User: What surface of the target, a TusA family sulfurtransferase, does this antibody Fv cover?

Target: MGEIRVDVRGETCPVPLVEMRKAVKKASPGDIIEIVGTHPASKKEIPMAAHALAIKIISDEQIGDEWKIILQR

Starting design: VH: QVQLQQSGPRLVRPSQTLSLTCAISGDSVGARGAAWSWIRQSPSRGLEWLGRTLILSIVFNDYAVSVKSRITVNPDTSRNQFTLQLNSVTPEDTALYYCARHQPTSSGVVMAYWGQGTLVTVSS VL: QSALTQPASVSGSPGQSITISCTGTSSDIGGYDSVSWYQQHPDKAPKVLLYDVSKRPSGVSSRFSGSKSGNTASLTISGLQAEDQADYHCSSSTDSIEWVFGGGTKLTVL

Structure prediction before any mutation:
């Protein structure tokens, strides 16, 4: 099981979603994708994309001005 | 309630482009979290998922490997519809074509709403 | 051919129970709890019967149940009725982020 880290803090739409898509394509089945960011709209979009793609969301946290979403391929 | 109404030609010649339209009512093609697919059915292959479109801050289009080189699925928010274009068709593309709306579930997705189907024959 | 293997046909008598299998691999059925079943009557679009292996949408009879073990999912129909005569299709998510279907099973109620 591998891990891919995506840091999109300071980025705004559409960059966080573009980077999420790249990580999903790169990952092998079972890999963990950790995405950290700051843009509120992207925190809403990434779970919507994961649900539509049937990608499992392990956690979705907000810690101060940052958020962290963990996906599993 | 969501309804999907299909339209398009029923006969297409080999090597031409098959084009179908799925008009949506009761929802928006751009509804957040919704994805829209084309699926076809033939006696030899049964149901076969072809491709999907999803509108968020970018448009996510994904296609089945079997048709990826020939397929385009496009959303049209102004007309509240999405389309299928399948290039360079052969008689093997003869099938009953459906559009469908995905519904996310706790463990995946399900094709919750389907159009009425359009039988497309590819023949000289 | 279809990515998931179903029997081409099954039959049963009114009141009996039948099971339709759907066999794939660890890259689809075995790896995902997204198995869905669709019922299709002649000249109609498929209709969701079960999702997430075993969950029933509102309005679907409890006579329909689903399960999976390893790479095989099963649809069980108890108390067969004439109206259950239809085609049944299974589907699953895959490791390639695609959706695959079984070849379909024609159920005849005798």
């Amino acid at each position: 099981m591998g891990e891919i880290r995506v840091d999109v803090r300071g980025e705004t739409c559409p960059v966080p979603l573009v980077e999420m898509r790249k990580a999903v394509k790169k990952a092998s089945p079972g890999d963990i994708i950790e995405i950290v960011g700051t843009h509120p709209a992207s925190k809403k979009e990434i779970p919507m994309a994961a649900h539509a793609l049937a990608i499992k969301i392990i956690s979705d946290e907000q810690i101060g001005d940052e958020w962290k979403i963990i996906l599993q391929r | 309630q969501v309804q999907l109404q299909q339209s398009g030609p029923r006969l297409v010649r080999p090597s031409q482009t098959l084009s179908l339209t799925c008009a949506i009512s009761g929802d928006s093609v751009g509804a957040r979290g919704a994805a829209w697919s084309w699926i076809r059915q033939s006696p030899s292959r049964g149901l076969e998922w072809l491709g999907r479109t999803l509108i968020l801050s970018i448009v996510f289009n994904d296609y089945a490997v079997s048709v990826k080189s020939r397929i385009t699925v496009n959303p049209d928010t102004s007309r509240n519809q999405f389309t299928l274009q399948l290039n360079s068709v052969t008689p093997e593309d003869t099938a009953l074509y459906y559009c469908a709306r995905h519904q996310p579930t706790s463990s995946g997705v399900v094709m919750a709403y389907w159009g009425q189907g359009t039988l497309v024959t590819v023949s000289s | 051919q279809s990515a998931l293997t179903q029997p081409a046909s099954v039959s049963g008598s009114p009141g009996q129970s039948i099971t339709i299998s759907c066999t794939g691999t660890s890259s689809d059925i075995g790896g995902y709890d997204s198995v869905s079943w669709y019922q299709q009557h002649p000249d109609k679009a498929p209709k969701v019967l079960l999702y997430d292996v075993s969950k029933r949408p509102s309005g679907v009879s409890s006579r329909f149940s689903g399960s999976k073990s390893g790479n095989t999912a099963s649809l069980t129909i108890s108390g067969l009725q004439a109206e259950d005569q239809a085609d049944y299709h299974c589907s699953s998510s895959t490791d390639s982020i695609e959706w695959v279907f079984g070849g379909g099973t024609k159920l005849t109620v005798l």

Model: A largely helical patch. VH CDR-H2 lies across target L17, V18, R21, E45, M48, A49, A52 and L53, while CDR-H3 reaches H51 and A54, and VL reaches P29 and R73. All structures and outcomes here are predicted, not measured. Binder residues carry VH or VL, numbered sequentially along each chain; unprefixed residues are the target's.

User: Is the design with VH R52N and VH S57N a stronger binder, a weaker one, or unchanged?

Model: A weaker binder, by prediction. VH N57 keeps serine's hydrogen bonds to E45 but lets go of P14, and VH N52 loses arginine's light touch on A52 and L53. New contacts from VL Y32 to P29 and R73 apparently don't compensate.

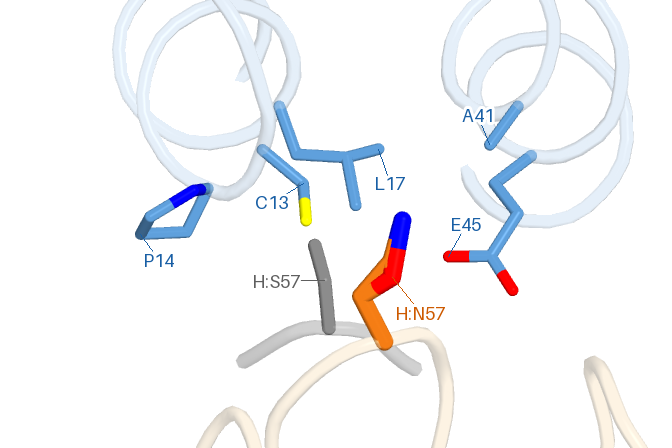
VH S57N near C13, P14, L17, A41 and E45, with the old side chain gray, the new orange and target residues blue. The close-ups each come from a single predicted structure, whose polar contacts are dashed; the discussion ignores those that don't recur across predictions.

User: What would you expect VH I58L with VL S93D to do to binding?

Model: Probably weaken it. VH I58 rests against P14, L17 and V18, whereas leucine reaches only P14, suggesting that branch position matters. VL D93 sits more firmly on A54 than serine does.

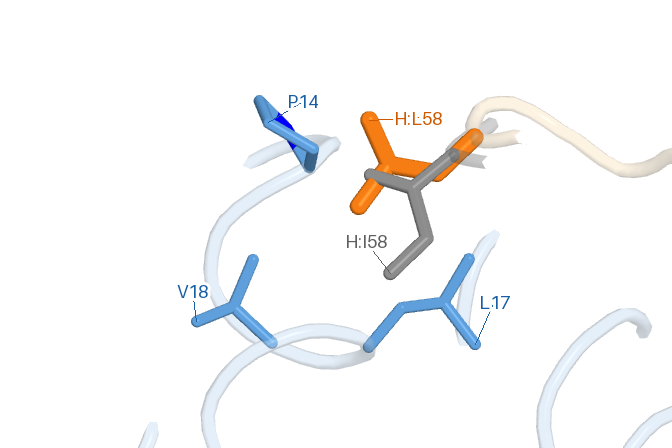
VH I58L beside target P14, L17 and V18.

User: Hypothetically, would VH S57G with VH V109I make binding worse or better?

Model: Worse, as modelled. Glycine gives up serine's hydrogen bonds to E45 and its contact with C13 and P14. VH I109 leaves valine's place on A54 and merely grazes H51 and A52.

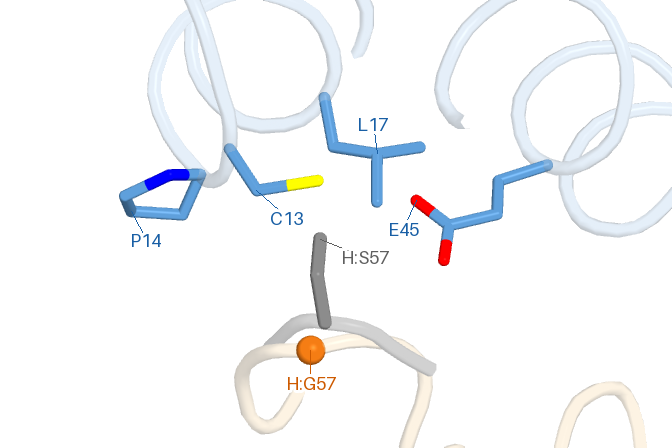
VH S57G with target C13, P14, L17 and E45.

User: Do VH L56G and VH S57G give better predicted affinity than the current lead, still the starting design?

Model: No, poorer predicted affinity. VH L56 covers the nonpolar L17, M48 and A49, and VH S57 bonds to E45; the glycines only skim this area. They may also loosen the loop.

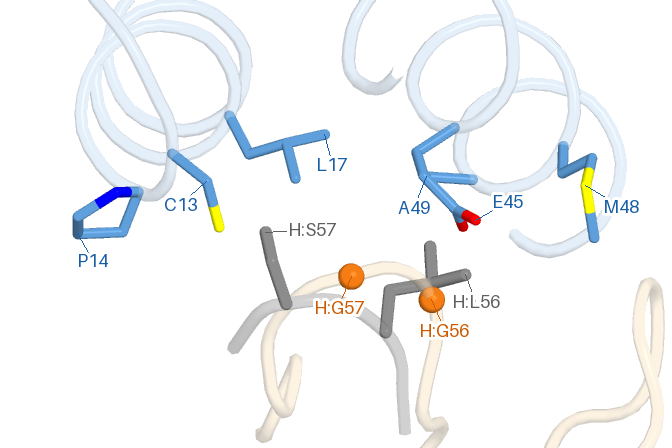
VH L56G and VH S57G among target C13, P14, L17, E45, M48 and A49.

User: Is binding impaired by VH S57I with VH N61S?

Model: Yes, it is predicted to be. Isoleucine keeps the backbone hydrogen bond to E45, but lacks serine's hydroxyl for the side-chain bond and loses P14. VH position 61 brushes R21 either way.

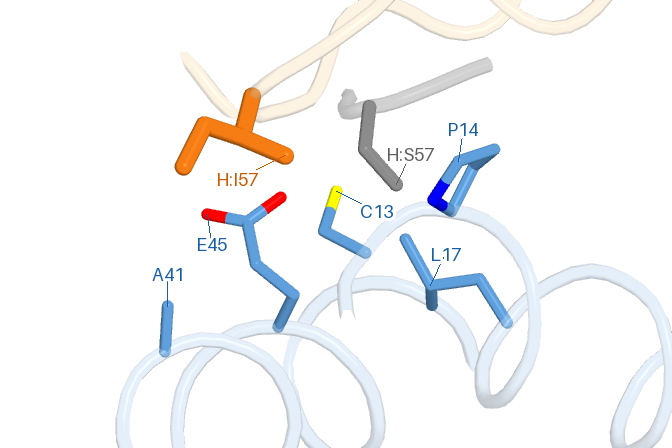
VH S57I near target C13, P14, L17, A41 and E45.

User: Tag the design with VH L56W and VH F60V as better, worse or a tie.

Model: Far worse, by prediction. Originally VH L56 contacts L17, M48 and A49, and VH F60 contacts L17, R21, A49 and L53. The new design cannot be placed reliably, so its contacts are unknown. Crowding one site while hollowing out the other is a possible cause.

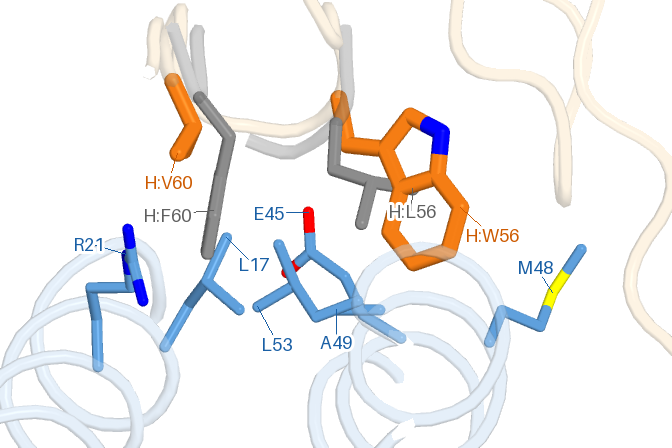
VH L56W and VH F60V with target L17, R21, E45, M48, A49 and L53.

User: Where does VH V109T fall: stronger, weaker or no change?

Model: Stronger in the prediction, and it becomes the current lead. Threonine leaves valine's contact with A54 and only brushes H51 and A52, while VH T105 gains a backbone hydrogen bond to H51. The benefit may come indirectly, from how the loop settles.

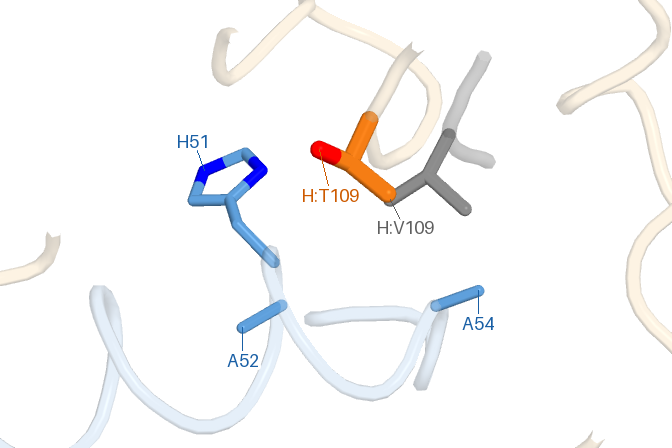
VH V109T beside target H51, A52 and A54.

User: What should VH G108N do to binding, if anything?

Model: Probably nothing; it computes about level and isn't kept. Asparagine, like glycine, hardly meets H51 and A54. The bond from VH T105 to H51 disappears, so that bond seems dispensable.

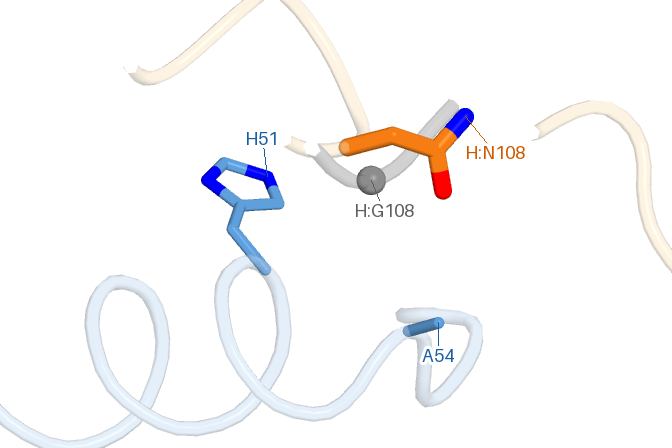
VH G108N near target H51 and A54.

User: Would VH R52I make this a worse binder or a better one?

Model: Far worse, as modelled. Arginine and isoleucine both only graze A52 and L53, so direct contacts don't explain the drop. Elsewhere, R21 loses its salt bridge with VH D62 and trades a backbone bond with VH N61 for one with VH V59.

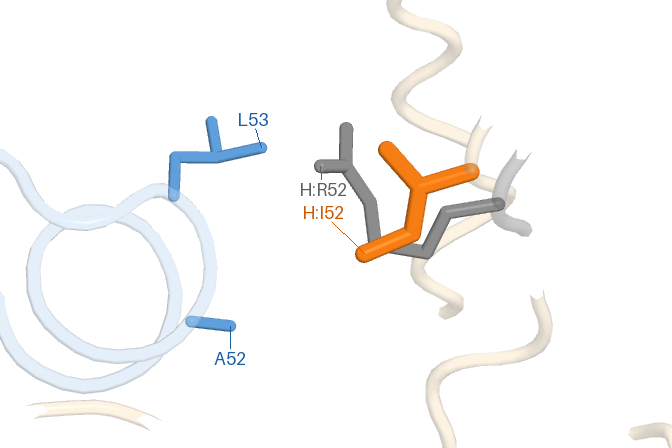
VH R52I beside target A52 and L53.

User: Do VH N61Q and VH T105V beat the current lead's predicted affinity?

Model: No, predicted affinity is about equal, so neither is kept. VH Q61 drops the backbone bond to R21. VH V105 preserves the one to H51, which needs no side-chain hydroxyl.

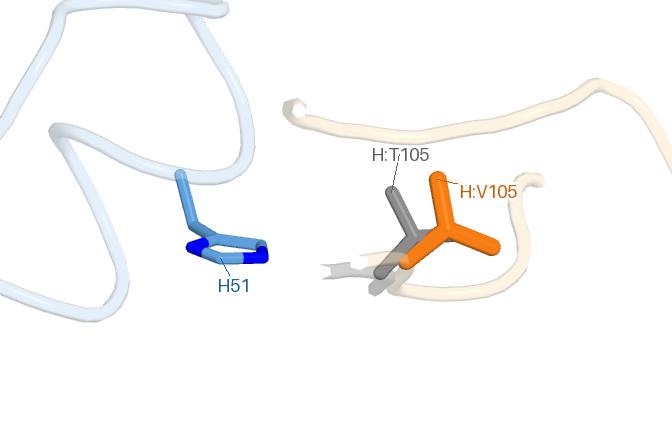
VH T105V next to target H51.

User: Does binding suffer with VH F60W and VH G108V?

Model: Not at all; predicted binding is enhanced, and both join the current lead. Tryptophan keeps phenylalanine's contacts with L17, R21, A49 and L53 and extends to M20 and V24, plausibly filling this hydrophobic patch more fully. VH V108 settles against A54, which glycine scarcely reaches. Either change could be responsible, and the gain comes despite losing the salt bridge from VH D62 to R21.

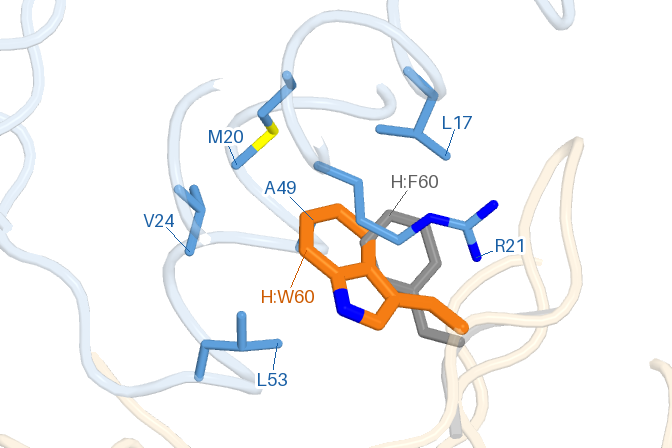
VH F60W among target L17, M20, R21, V24, A49 and L53.

User: Better, worse or a tie for VH R52L with VH V108T?

Model: Worse, by prediction. In the current lead, VH R52 hydrogen-bonds to the backbone of A52 and leans on L53; leucine only skims them. VH T108 keeps A54 and adds a bond to the H51 backbone, but VH W60 loses V24.

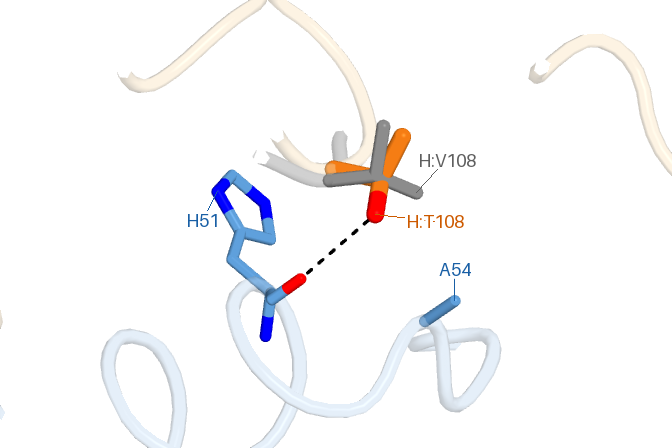
VH V108T with target H51 and A54.

User: Sort VH R32L with VH V108N as stronger, weaker or unchanged.

Model: Stronger, as computed, making this the current lead. VH L32 replaces arginine's salt bridge to E45 with packing against E45 and M48, so nonpolar contact may serve well here. VH N108 eases off A54. Neither change is isolated in this background, so the credit is unassigned.

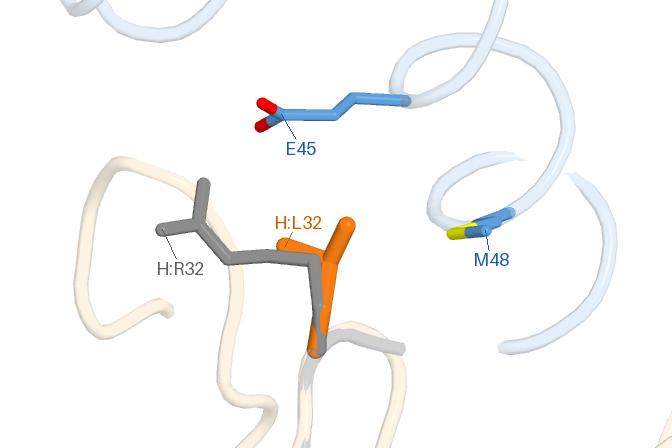
VH R32L beside target E45 and M48.

User: What effect do you expect from VH S107A with VL Y32L?

Model: Weaker binding is expected. VH position 107 stays at the fringe of H51, and leucine meets A54 as tyrosine does. The cost may lie nearby: VL G31 loses its backbone bond to K56, and VH R52 comes off L53.

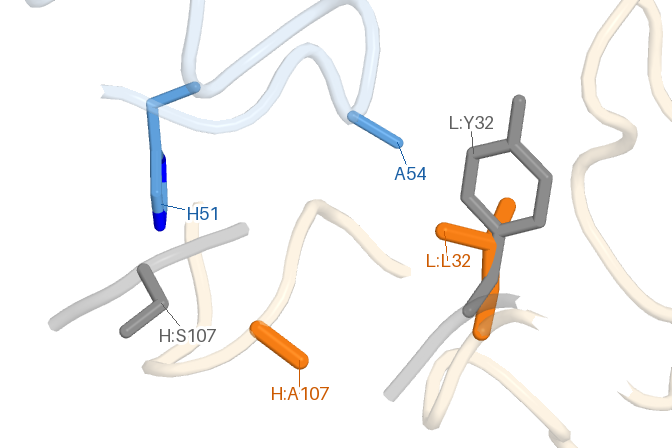
VL Y32L and VH S107A near target H51 and A54.

User: Would VH S107H with VL Y32V bind worse or better?

Model: Worse, in the prediction. Histidine engages H51 no more than serine does, and the shorter valine loses tyrosine's hold on A54. Again VL G31 releases K56 and VH R52 leaves L53.

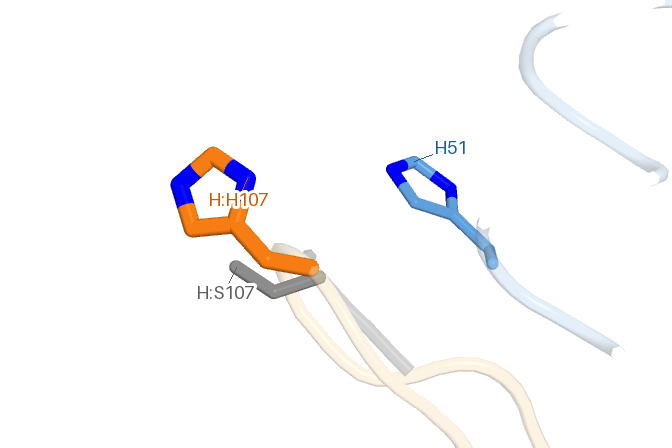
VH S107H next to target H51.

User: Does VL I97L improve predicted affinity over the current lead?

Model: No, it is predicted about equal and isn't carried forward. Leucine keeps R73 and swaps L53 for I55. Losses elsewhere, including VH W60 against L17, carry no evident cost.

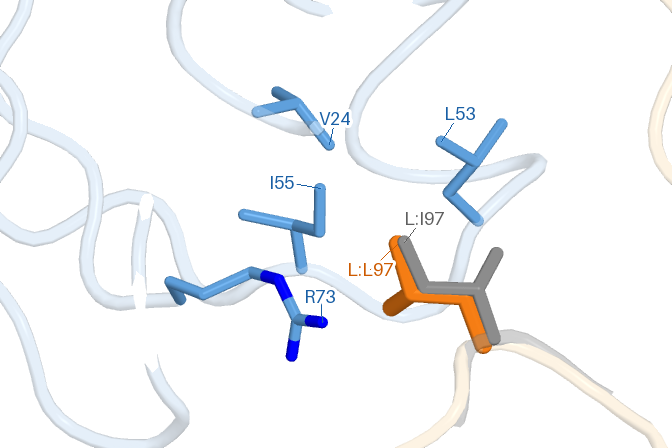
VL I97L among target V24, L53, I55 and R73.

User: Is binding impaired by VH I58L with VL I97V?

Model: Yes, severely, as modelled. VH L58 abandons isoleucine's contacts with L17, V18 and R21 for P14 alone, echoing the earlier leucine design. VL V97 keeps L53 but falls short of R73. Both losses may contribute.

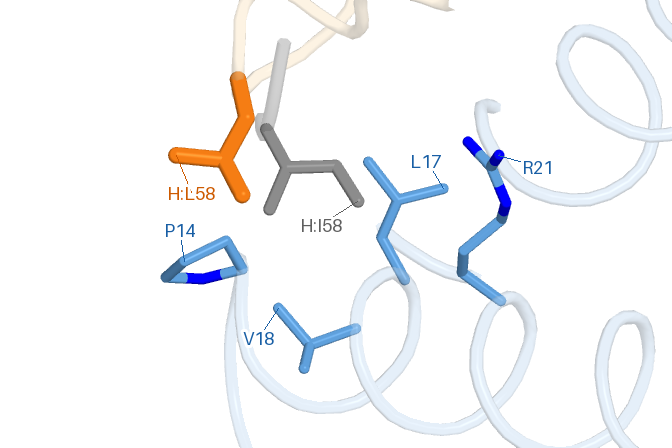
VH I58L with target P14, L17, V18 and R21.

User: Which design is best overall?

Model: The one carrying VH R32L, VH F60W, VH G108N and VH V109T. It is predicted to bind far better than the start, with a confidently modelled interface.

Its sequence: VH: QVQLQQSGPRLVRPSQTLSLTCAISGDSVGALGAAWSWIRQSPSRGLEWLGRTLILSIVWNDYAVSVKSRITVNPDTSRNQFTLQLNSVTPEDTALYYCARHQPTSSNTVMAYWGQGTLVTVSS VL: QSALTQPASVSGSPGQSITISCTGTSSDIGGYDSVSWYQQHPDKAPKVLLYDVSKRPSGVSSRFSGSKSGNTASLTISGLQAEDQADYHCSSSTDSIEWVFGGGTKLTVL

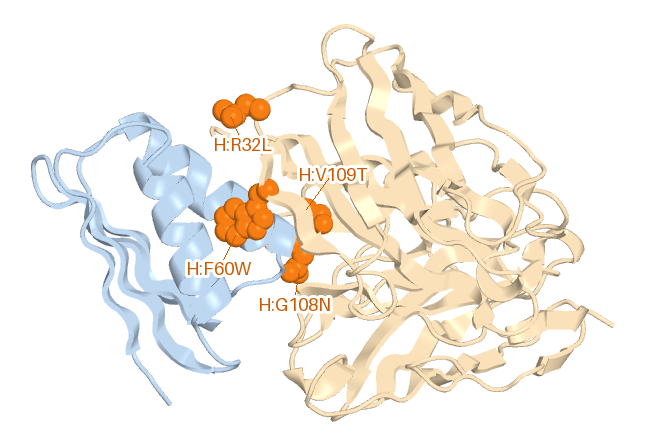
The whole final complex, target pale blue and binder pale orange, with side chains that differ from the start as orange spheres.

User: What does this target want from a binder?

Model: The predictions favor a hydrophobic CDR-H2 laid across the helices: VH L54 on A49 and A52, VH L56 on M48 and A49, the beta-branched VH I58 on L17 and V18, and a large aromatic, VH W60, reaching M20 and V24. Among them, the small polar VH S57 hydrogen-bonds to E45.

Around that core, they favor arginine at VH 52 and threonine at VH 109, each supported by a single change. The best design also has the nonpolar VH L32 against E45 and M48, the aromatic VL Y32 on A54, and VL D95 and VL I97 at R73. VH 108 accepts varied side chains, and VL 97 tolerates leucine.

The predictions disfavor replacing VH R52, however marginal its contacts look. From paired changes, and so less certainly, they also disfavor replacing VH S57 or VL Y32, leucine at VH 58, glycine or tryptophan at VH 56, and shrinking VH 60 to valine.